# A two-helix minibinder against a DUF995 protein

The starting design is a 66-residue minibinder whose second helix lies across the strands and loops of a DUF995 domain-containing protein from Hyphomicrobiales, with the first helix alongside.

Target: MPIRALAFSLIIAGFAGGVSAAGAAETFRQLKGSEIAARFKGMEFTDDEVHWAYVFDRSGRLSSFSMGKKGTGAWRVEKDKLCLDRGSEQGCYEVWTSSRNAQLRQPGSDIFEEGILQTPAARQ

Starting binder: PTLAERLLMLIAELEQQLQQAQQRYRQRGQQRPDAASRREENQLAQQIRRAELAYYAELKEQRRQQ

Here is the predicted structure of the unmutated complex.
Amino acid sequence: MPIRALAFSLIIAGFAGGVSAAGAAETFRQLKGSEIAARFKGMEFTDDEVHWAYVFDRSGRLSSFSMGKKGTGAWRVEKDKLCLDRGSEQGCYEVWTSSRNAQLRQPGSDIFEEGILQTPAARQ
Amino acid sequence: PTLAERLLMLIAELEQQLQQAQQRYRQRGQQRPDAASRREENQLAQQIRRAELAYYAELKEQRRQQ
């Protein structure tokens, strides 16, 4: 019965941790090439309001929907990068992901595309 | 004009510049663009994509204000 001092020390640490960290900043990590292939193959990359979309067909074809226009192109994974041919633009991107979003980043550029990966929507 | 309208006009202007750049190398009789022409085309394509993303952000902001 002599353990009256030990009951207090453990409880206080548990309350402060549950609220703040996850909501304040989104944490991204860079994907390796095999992870890129697994995440994008057969999937749609789009913003959460469906203003634009890219569909990554399993064959390596890329379909785009942007600015009210449809387009076609190609995609592939080279090493640890996602390489796209979107007509006039050809480039390879680092893929960074969080729990919710994916970003296509180009080294040396402040431009990135951010969206979600989901099952492709039906389109006419 | 609104910001969204200005961004659409910028996109159209950049698309015209891209077409003009492509026409220049084709007028030189080349079947494929050289490295400098490819860099120019990619830079213009990046500017177009940046303007498109800004346009989408403006549309989202307008929707939020309604």

Structures are computed, and each change's effect is inferred from the predicted interface, never measured. Each candidate is compared with its parent, the best design so far. Residues belong to the binder unless labelled as the target's.

## Along the second helix

Problem: Leu8 grazes target Met67, Ala45 rests on target Glu89, and Arg63 pairs with target Glu49. After p.Leu8Arg, p.Ala45Gly and p.Arg63Met, is binding more or less avid?

Solution: More avid, the prediction suggests, so this becomes the parent. Arg8 and Gly45 make only glancing contact, Met63 lies against target Glu49, and Arg49 gains a hydrogen bond to target Tyr54. The salt bridge at 63 looks dispensable.

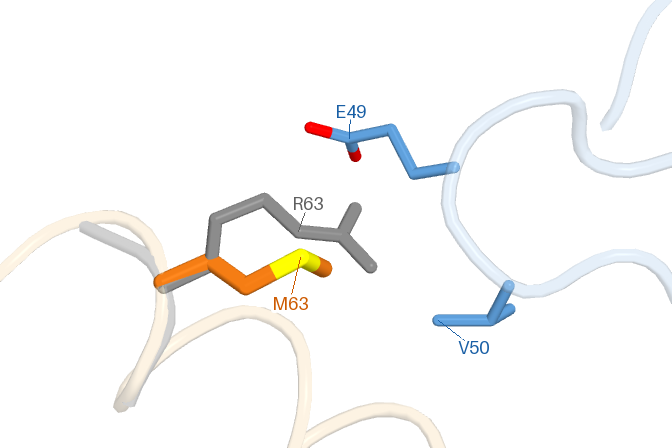
p.Arg63Met near target Glu49 and Val50, overlaid on the new pose, with the old side chain gray, the new orange and target residues blue. Here and below, any dashes link polar atoms that lie close in one sampled model; only those that persist from model to model count as bonds in the text.

Problem: Glu15 pairs with target Lys69, Asn42 hydrogen-bonds to target Gln90's backbone, and Arg49 engages target Tyr54 and Glu113. Would p.Glu15Pro, p.Asn42Ser and p.Arg49Lys alter binding?

Solution: Yes, it is predicted to weaken. The pose shifts, Pro15 and Ser42 lose contact, and Lys49 bonds to target Tyr93 and Gln106 instead. Lost salt bridges and a mid-helix proline may both hurt.

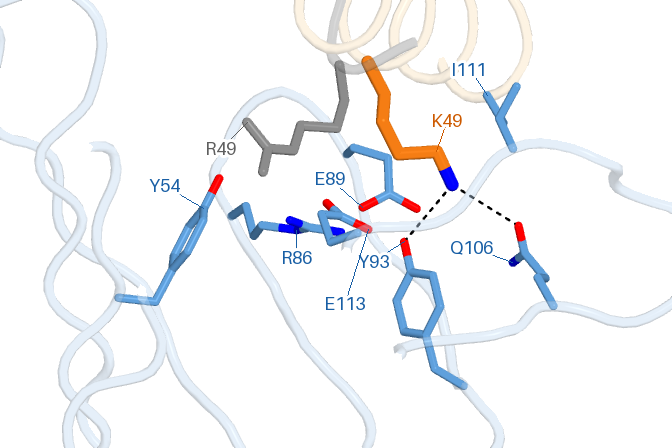
p.Arg49Lys among target Tyr54, Tyr93, Gln106 and Glu113.

Problem: Gly45 skims target Ser88 and Glu89, while Glu52 meets target Met67. What happens to binding with p.Gly45Arg and p.Glu52Tyr?

Solution: It likely drops sharply, and no reliable complex emerges. Either larger side chain may crowd the interface.

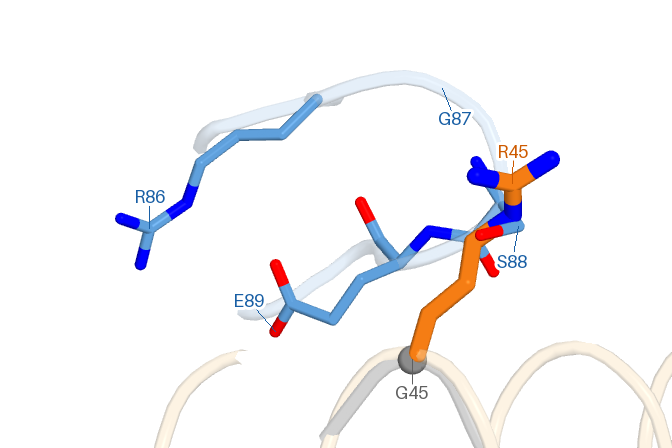
p.Gly45Arg near target Ser88 and Glu89, overlaid on the parent's pose.

Problem: Glu13 and Ala54 lack steady contacts, and Asn42 bonds to target Gln90's backbone. After p.Glu13Arg, p.Asn42Gln and p.Ala54Gly, does avidity rise or fall?

Solution: It falls in the model. Gln42 keeps the bond, but Arg49 leaves target Tyr54. Glycine at 54 may loosen the helix.

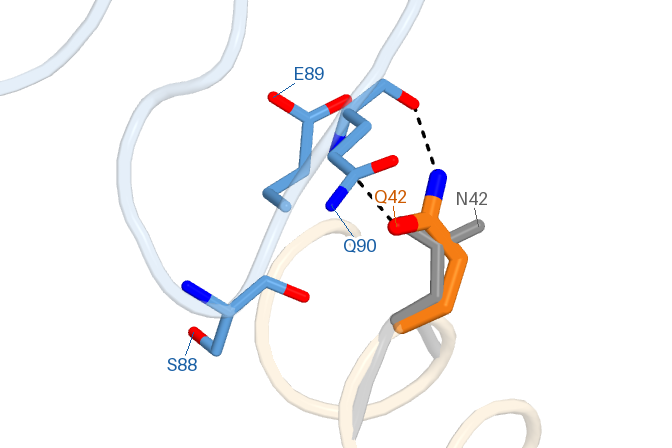
p.Asn42Gln near target Glu89 and Gln90, overlaid on the new pose.

Problem: Arg50 has no stable partner, and Leu53 leans on target Glu113. Would p.Arg50Ala and p.Leu53Ile make a difference?

Solution: Yes, predicted binding strengthens, and both changes carry forward. Ala50 brushes target Ile111, while Ile53 covers target Ile111, Phe112 and Glu113. Arg49 trades target Tyr54 for Tyr93, Gln106 and the Leu104 backbone. Together, the changes probably seat the helix better on this largely nonpolar patch.

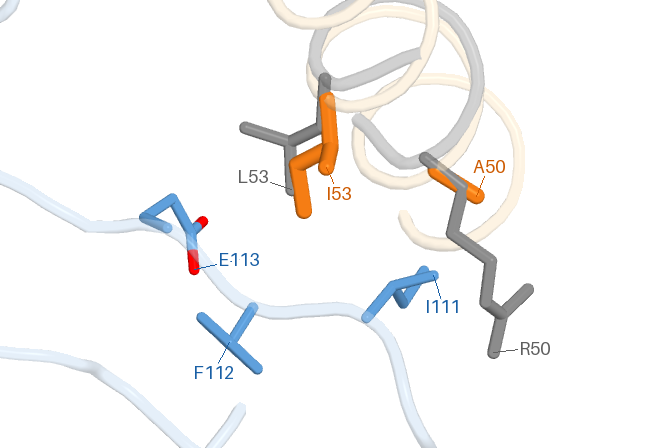
p.Leu53Ile and p.Arg50Ala beside target Ile111, Phe112 and Glu113.

## Around the target's Ser88 and Met67 loops

Problem: Glu41 and Gln46 lightly touch target Ser88 and Glu89, respectively. What becomes of binding with p.Glu41Trp and p.Gln46Arg?

Solution: It likely falls steeply. Both contacts stay marginal, while Arg49 loses target Leu104 and Ile53 loses target Phe112. The added bulk may unseat the helix.

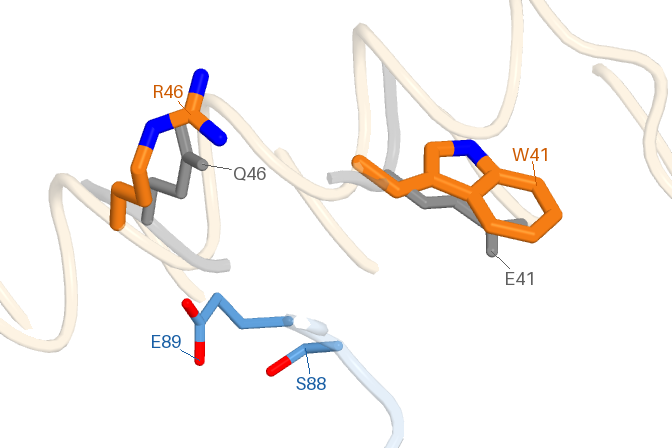
p.Gln46Arg and p.Glu41Trp near target Ser88 and Glu89.

Problem: Leu18 rests on target Ser88, and Leu59 on target Val50. After p.Leu18Val and p.Leu59Asp, is binding tighter or looser?

Solution: Much looser, the model suggests. Val18 keeps its contact, but Asp59 only grazes target His51, and Tyr56 also leaves target Val50. A carboxylate probably suits that nonpolar spot poorly.

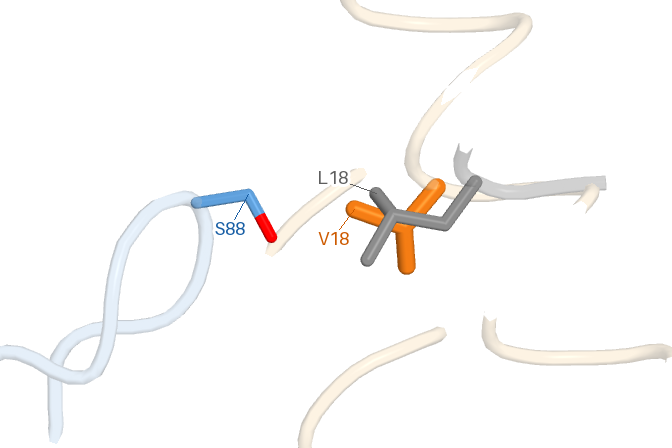
p.Leu18Val beside target Ser88.

Problem: Arg8 and Ile11 lie against target Met67, and Glu41 skims target Ser88. Would p.Arg8Lys, p.Ile11Leu and p.Glu41Asp affect binding?

Solution: Yes, it is expected to be far weaker, with no dependable placement. The contacts do not explain why such conservative swaps cost so much.

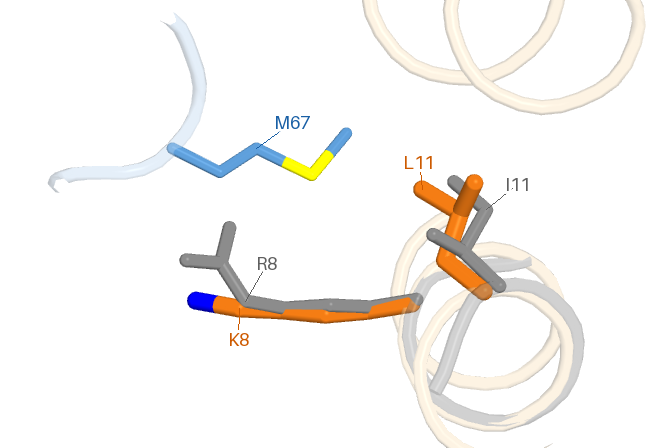
p.Arg8Lys and p.Ile11Leu near target Met67, overlaid on the parent's pose.

Problem: Leu18 meets target Ser88, while Gln46 and Ala50 brush target Glu89 and Ile111, respectively. What happens with p.Leu18Asn, p.Gln46Glu and p.Ala50Met?

Solution: Binding likely declines sharply, although Met50 settles against target Ile111. Asn18 makes less contact, and Glu46 may be repelled by target Glu89.

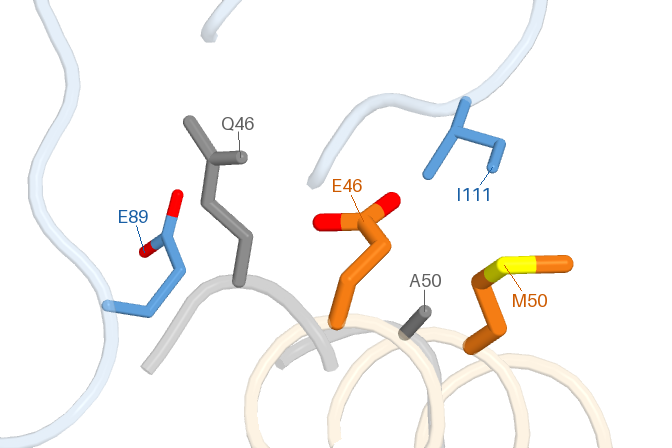
p.Gln46Glu and p.Ala50Met near target Glu89 and Ile111.

Problem: Thr2, in a loop, has no lasting contact, Tyr55 rests on target Met67, and Leu59 on target Val50. After p.Thr2Asn, p.Tyr55Phe and p.Leu59Ile, is binding more or less avid?

Solution: More avid, as modelled, making this the parent. Asn2 stays uninvolved, Phe55 and Ile59 keep the same partners, and Glu52 leaves target Met67. A subtler nonpolar fit may help, but the contacts show no clear cause.

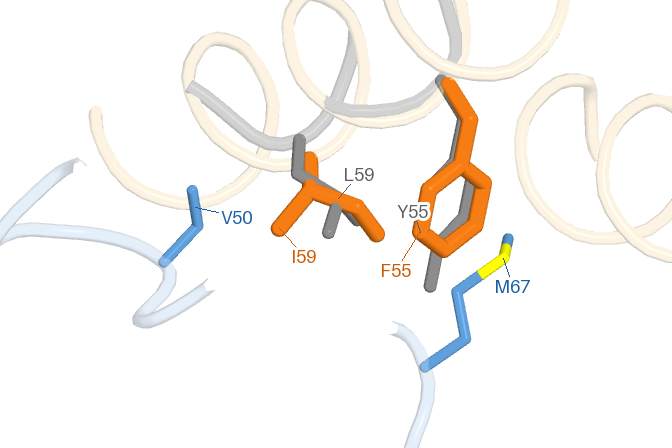
p.Tyr55Phe and p.Leu59Ile against target Met67 and Val50.

## The middle of the binding face

Problem: Arg8 meets target Met67, and Arg64 has no steady partner. Tyr56 nestles among target Val50, Trp52 and Met67, hydrogen-bonding to target Ser66 and the Met67 backbone. Would p.Arg8Ile, p.Tyr56Phe and p.Arg64Leu alter binding?

Solution: Yes, predicted binding collapses, leaving no trustworthy pose. Losing the tyrosine hydroxyl is a plausible cause, though not an isolated one.

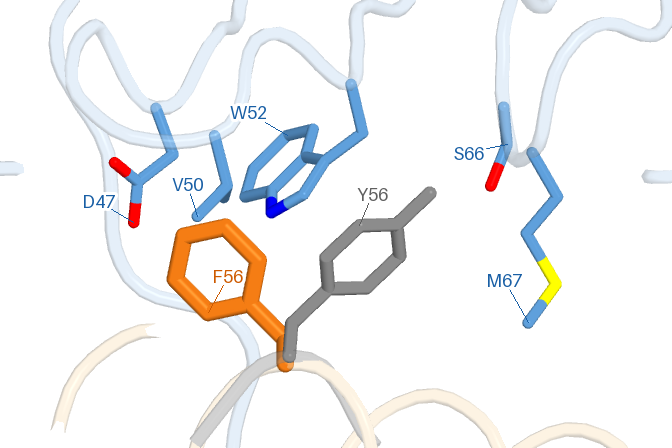
p.Tyr56Phe near target Trp52, Ser66 and Met67, overlaid on the parent's pose.

Problem: Arg49 pairs with target Glu113, bonds to target Leu104 and Gln106, and touches target Glu89 and Tyr93. Ile59 meets target Val50, and Arg64 is free. What happens with p.Arg49Met, p.Ile59Val and p.Arg64Lys?

Solution: Binding likely plummets, and the model cannot place the binder reliably. Methionine lacks arginine's charge and hydrogen-bond donors, which may explain much of this.

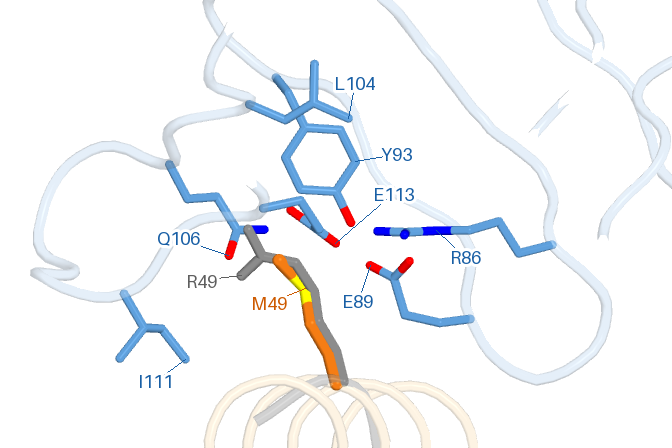
p.Arg49Met near target Leu104, Gln106 and Glu113, overlaid on the parent's pose.

Problem: Gln22 and Glu52 graze target Gly87 and Tyr54, respectively, while Tyr56 sits by target Trp52 and Ser66. After p.Gln22Met, p.Glu52Asp and p.Tyr56Asp, does avidity rise or fall?

Solution: It is predicted to fall drastically, with no settled complex. Asp56 would replace a ring with a short, charged group in a largely nonpolar niche.

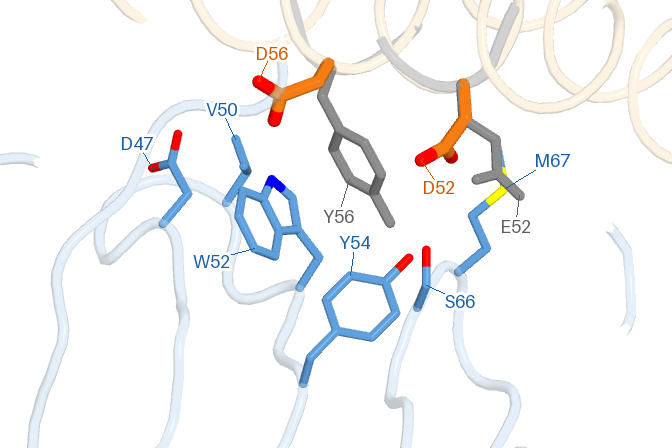
p.Tyr56Asp and p.Glu52Asp near target Trp52, Tyr54 and Met67, overlaid on the parent's pose.

Problem: Ile53 covers target Ile111, Phe112 and Glu113, Phe55 meets target Met67, and Ile59 target Val50. Would p.Ile53Gln, p.Phe55Tyr and p.Ile59Leu change binding?

Solution: Yes, it is computed to weaken greatly, and the pose becomes uncertain. Earlier parents tolerate Tyr55 and Leu59, so polar Gln53 is the main suspect.

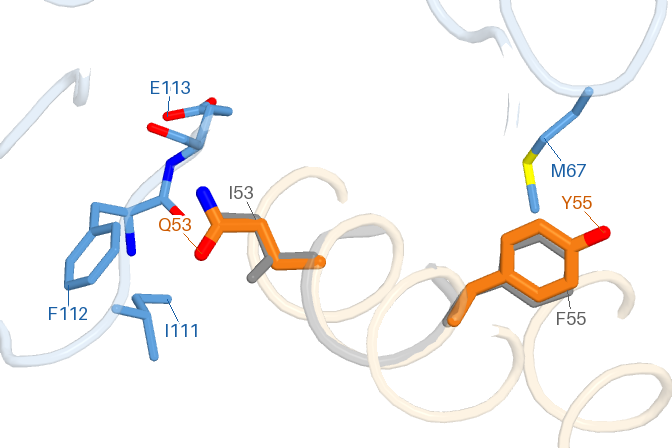
p.Ile53Gln and p.Phe55Tyr near target Phe112 and Met67, overlaid on the parent's pose.

Problem: Arg8 and Phe55 touch target Met67, and Glu15 pairs with target Lys69. What happens with p.Arg8His, p.Glu15Asp and p.Phe55Val?

Solution: Binding likely drops a long way. His8 and Val55 still reach target Met67, but the pose shifts and Arg49 loses target Leu104. Asp15 forms no salt bridge, perhaps being too short.

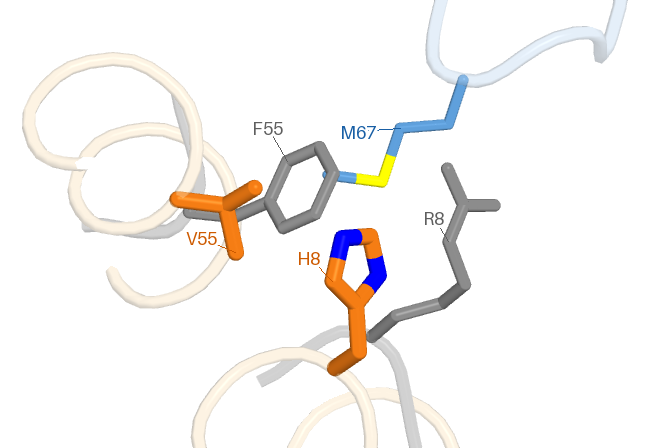
p.Arg8His and p.Phe55Val beside target Met67.

Problem: Phe55 rests on target Met67, Tyr56 bonds to target Ser66 and Met67, and Met63 lies against target Glu49. After p.Phe55Trp, p.Tyr56Phe and p.Met63Gln, is binding more or less avid?

Solution: Far less, the prediction suggests. Both rings keep their packing, but Phe56 makes no hydrogen bonds, Gln63 only skims target Glu49, and Arg49 loses target Leu104 and Gln106. The missing hydroxyl again may matter.

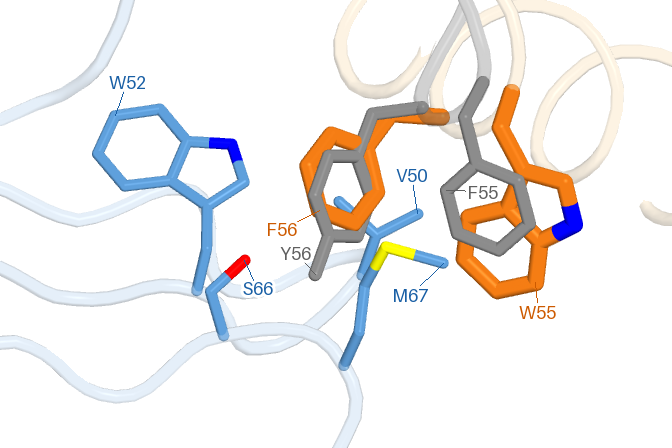
p.Tyr56Phe and p.Phe55Trp among target Val50, Trp52, Ser66 and Met67.

## What this target wants

The best design is the parent made with p.Thr2Asn, p.Tyr55Phe and p.Leu59Ile, which also carries Arg8, Gly45, Ala50, Ile53 and Met63. It is predicted to bind far better than the start, through a confidently modelled interface.

Final binder: PNLAERLRMLIAELEQQLQQAQQRYRQRGQQRPDAASRREENQLGQQIRAAEIAFYAEIKEQMRQQ

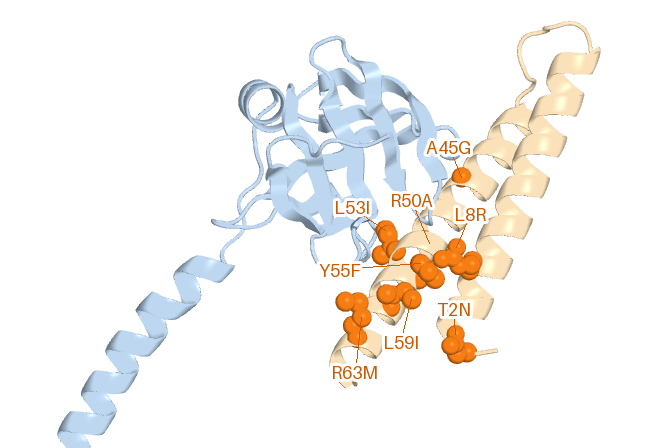
The final complex, with the target pale blue, the binder pale orange and changed side chains as orange spheres.

Because changes come in groups, single-position lessons are inferences. The predictions favor arginine at 49, reaching target Glu113, Gln106 and Leu104, and tyrosine at 56, whose ring packs while its hydroxyl can hydrogen-bond.

Around these, they favor nonpolar cover: Ile53 on target Ile111 and Phe112, Ile11 and Phe55 on target Met67, Ile59 on target Val50, and Leu18 on target Ser88. Glu15 pairs with target Lys69, and Lys60 with target Asp47 and Glu49.

They suggest keeping 45 and 50 small, and avoiding polar residues at 53 and 59, added bulk beside target Ser88 and Glu89, and proline within a helix.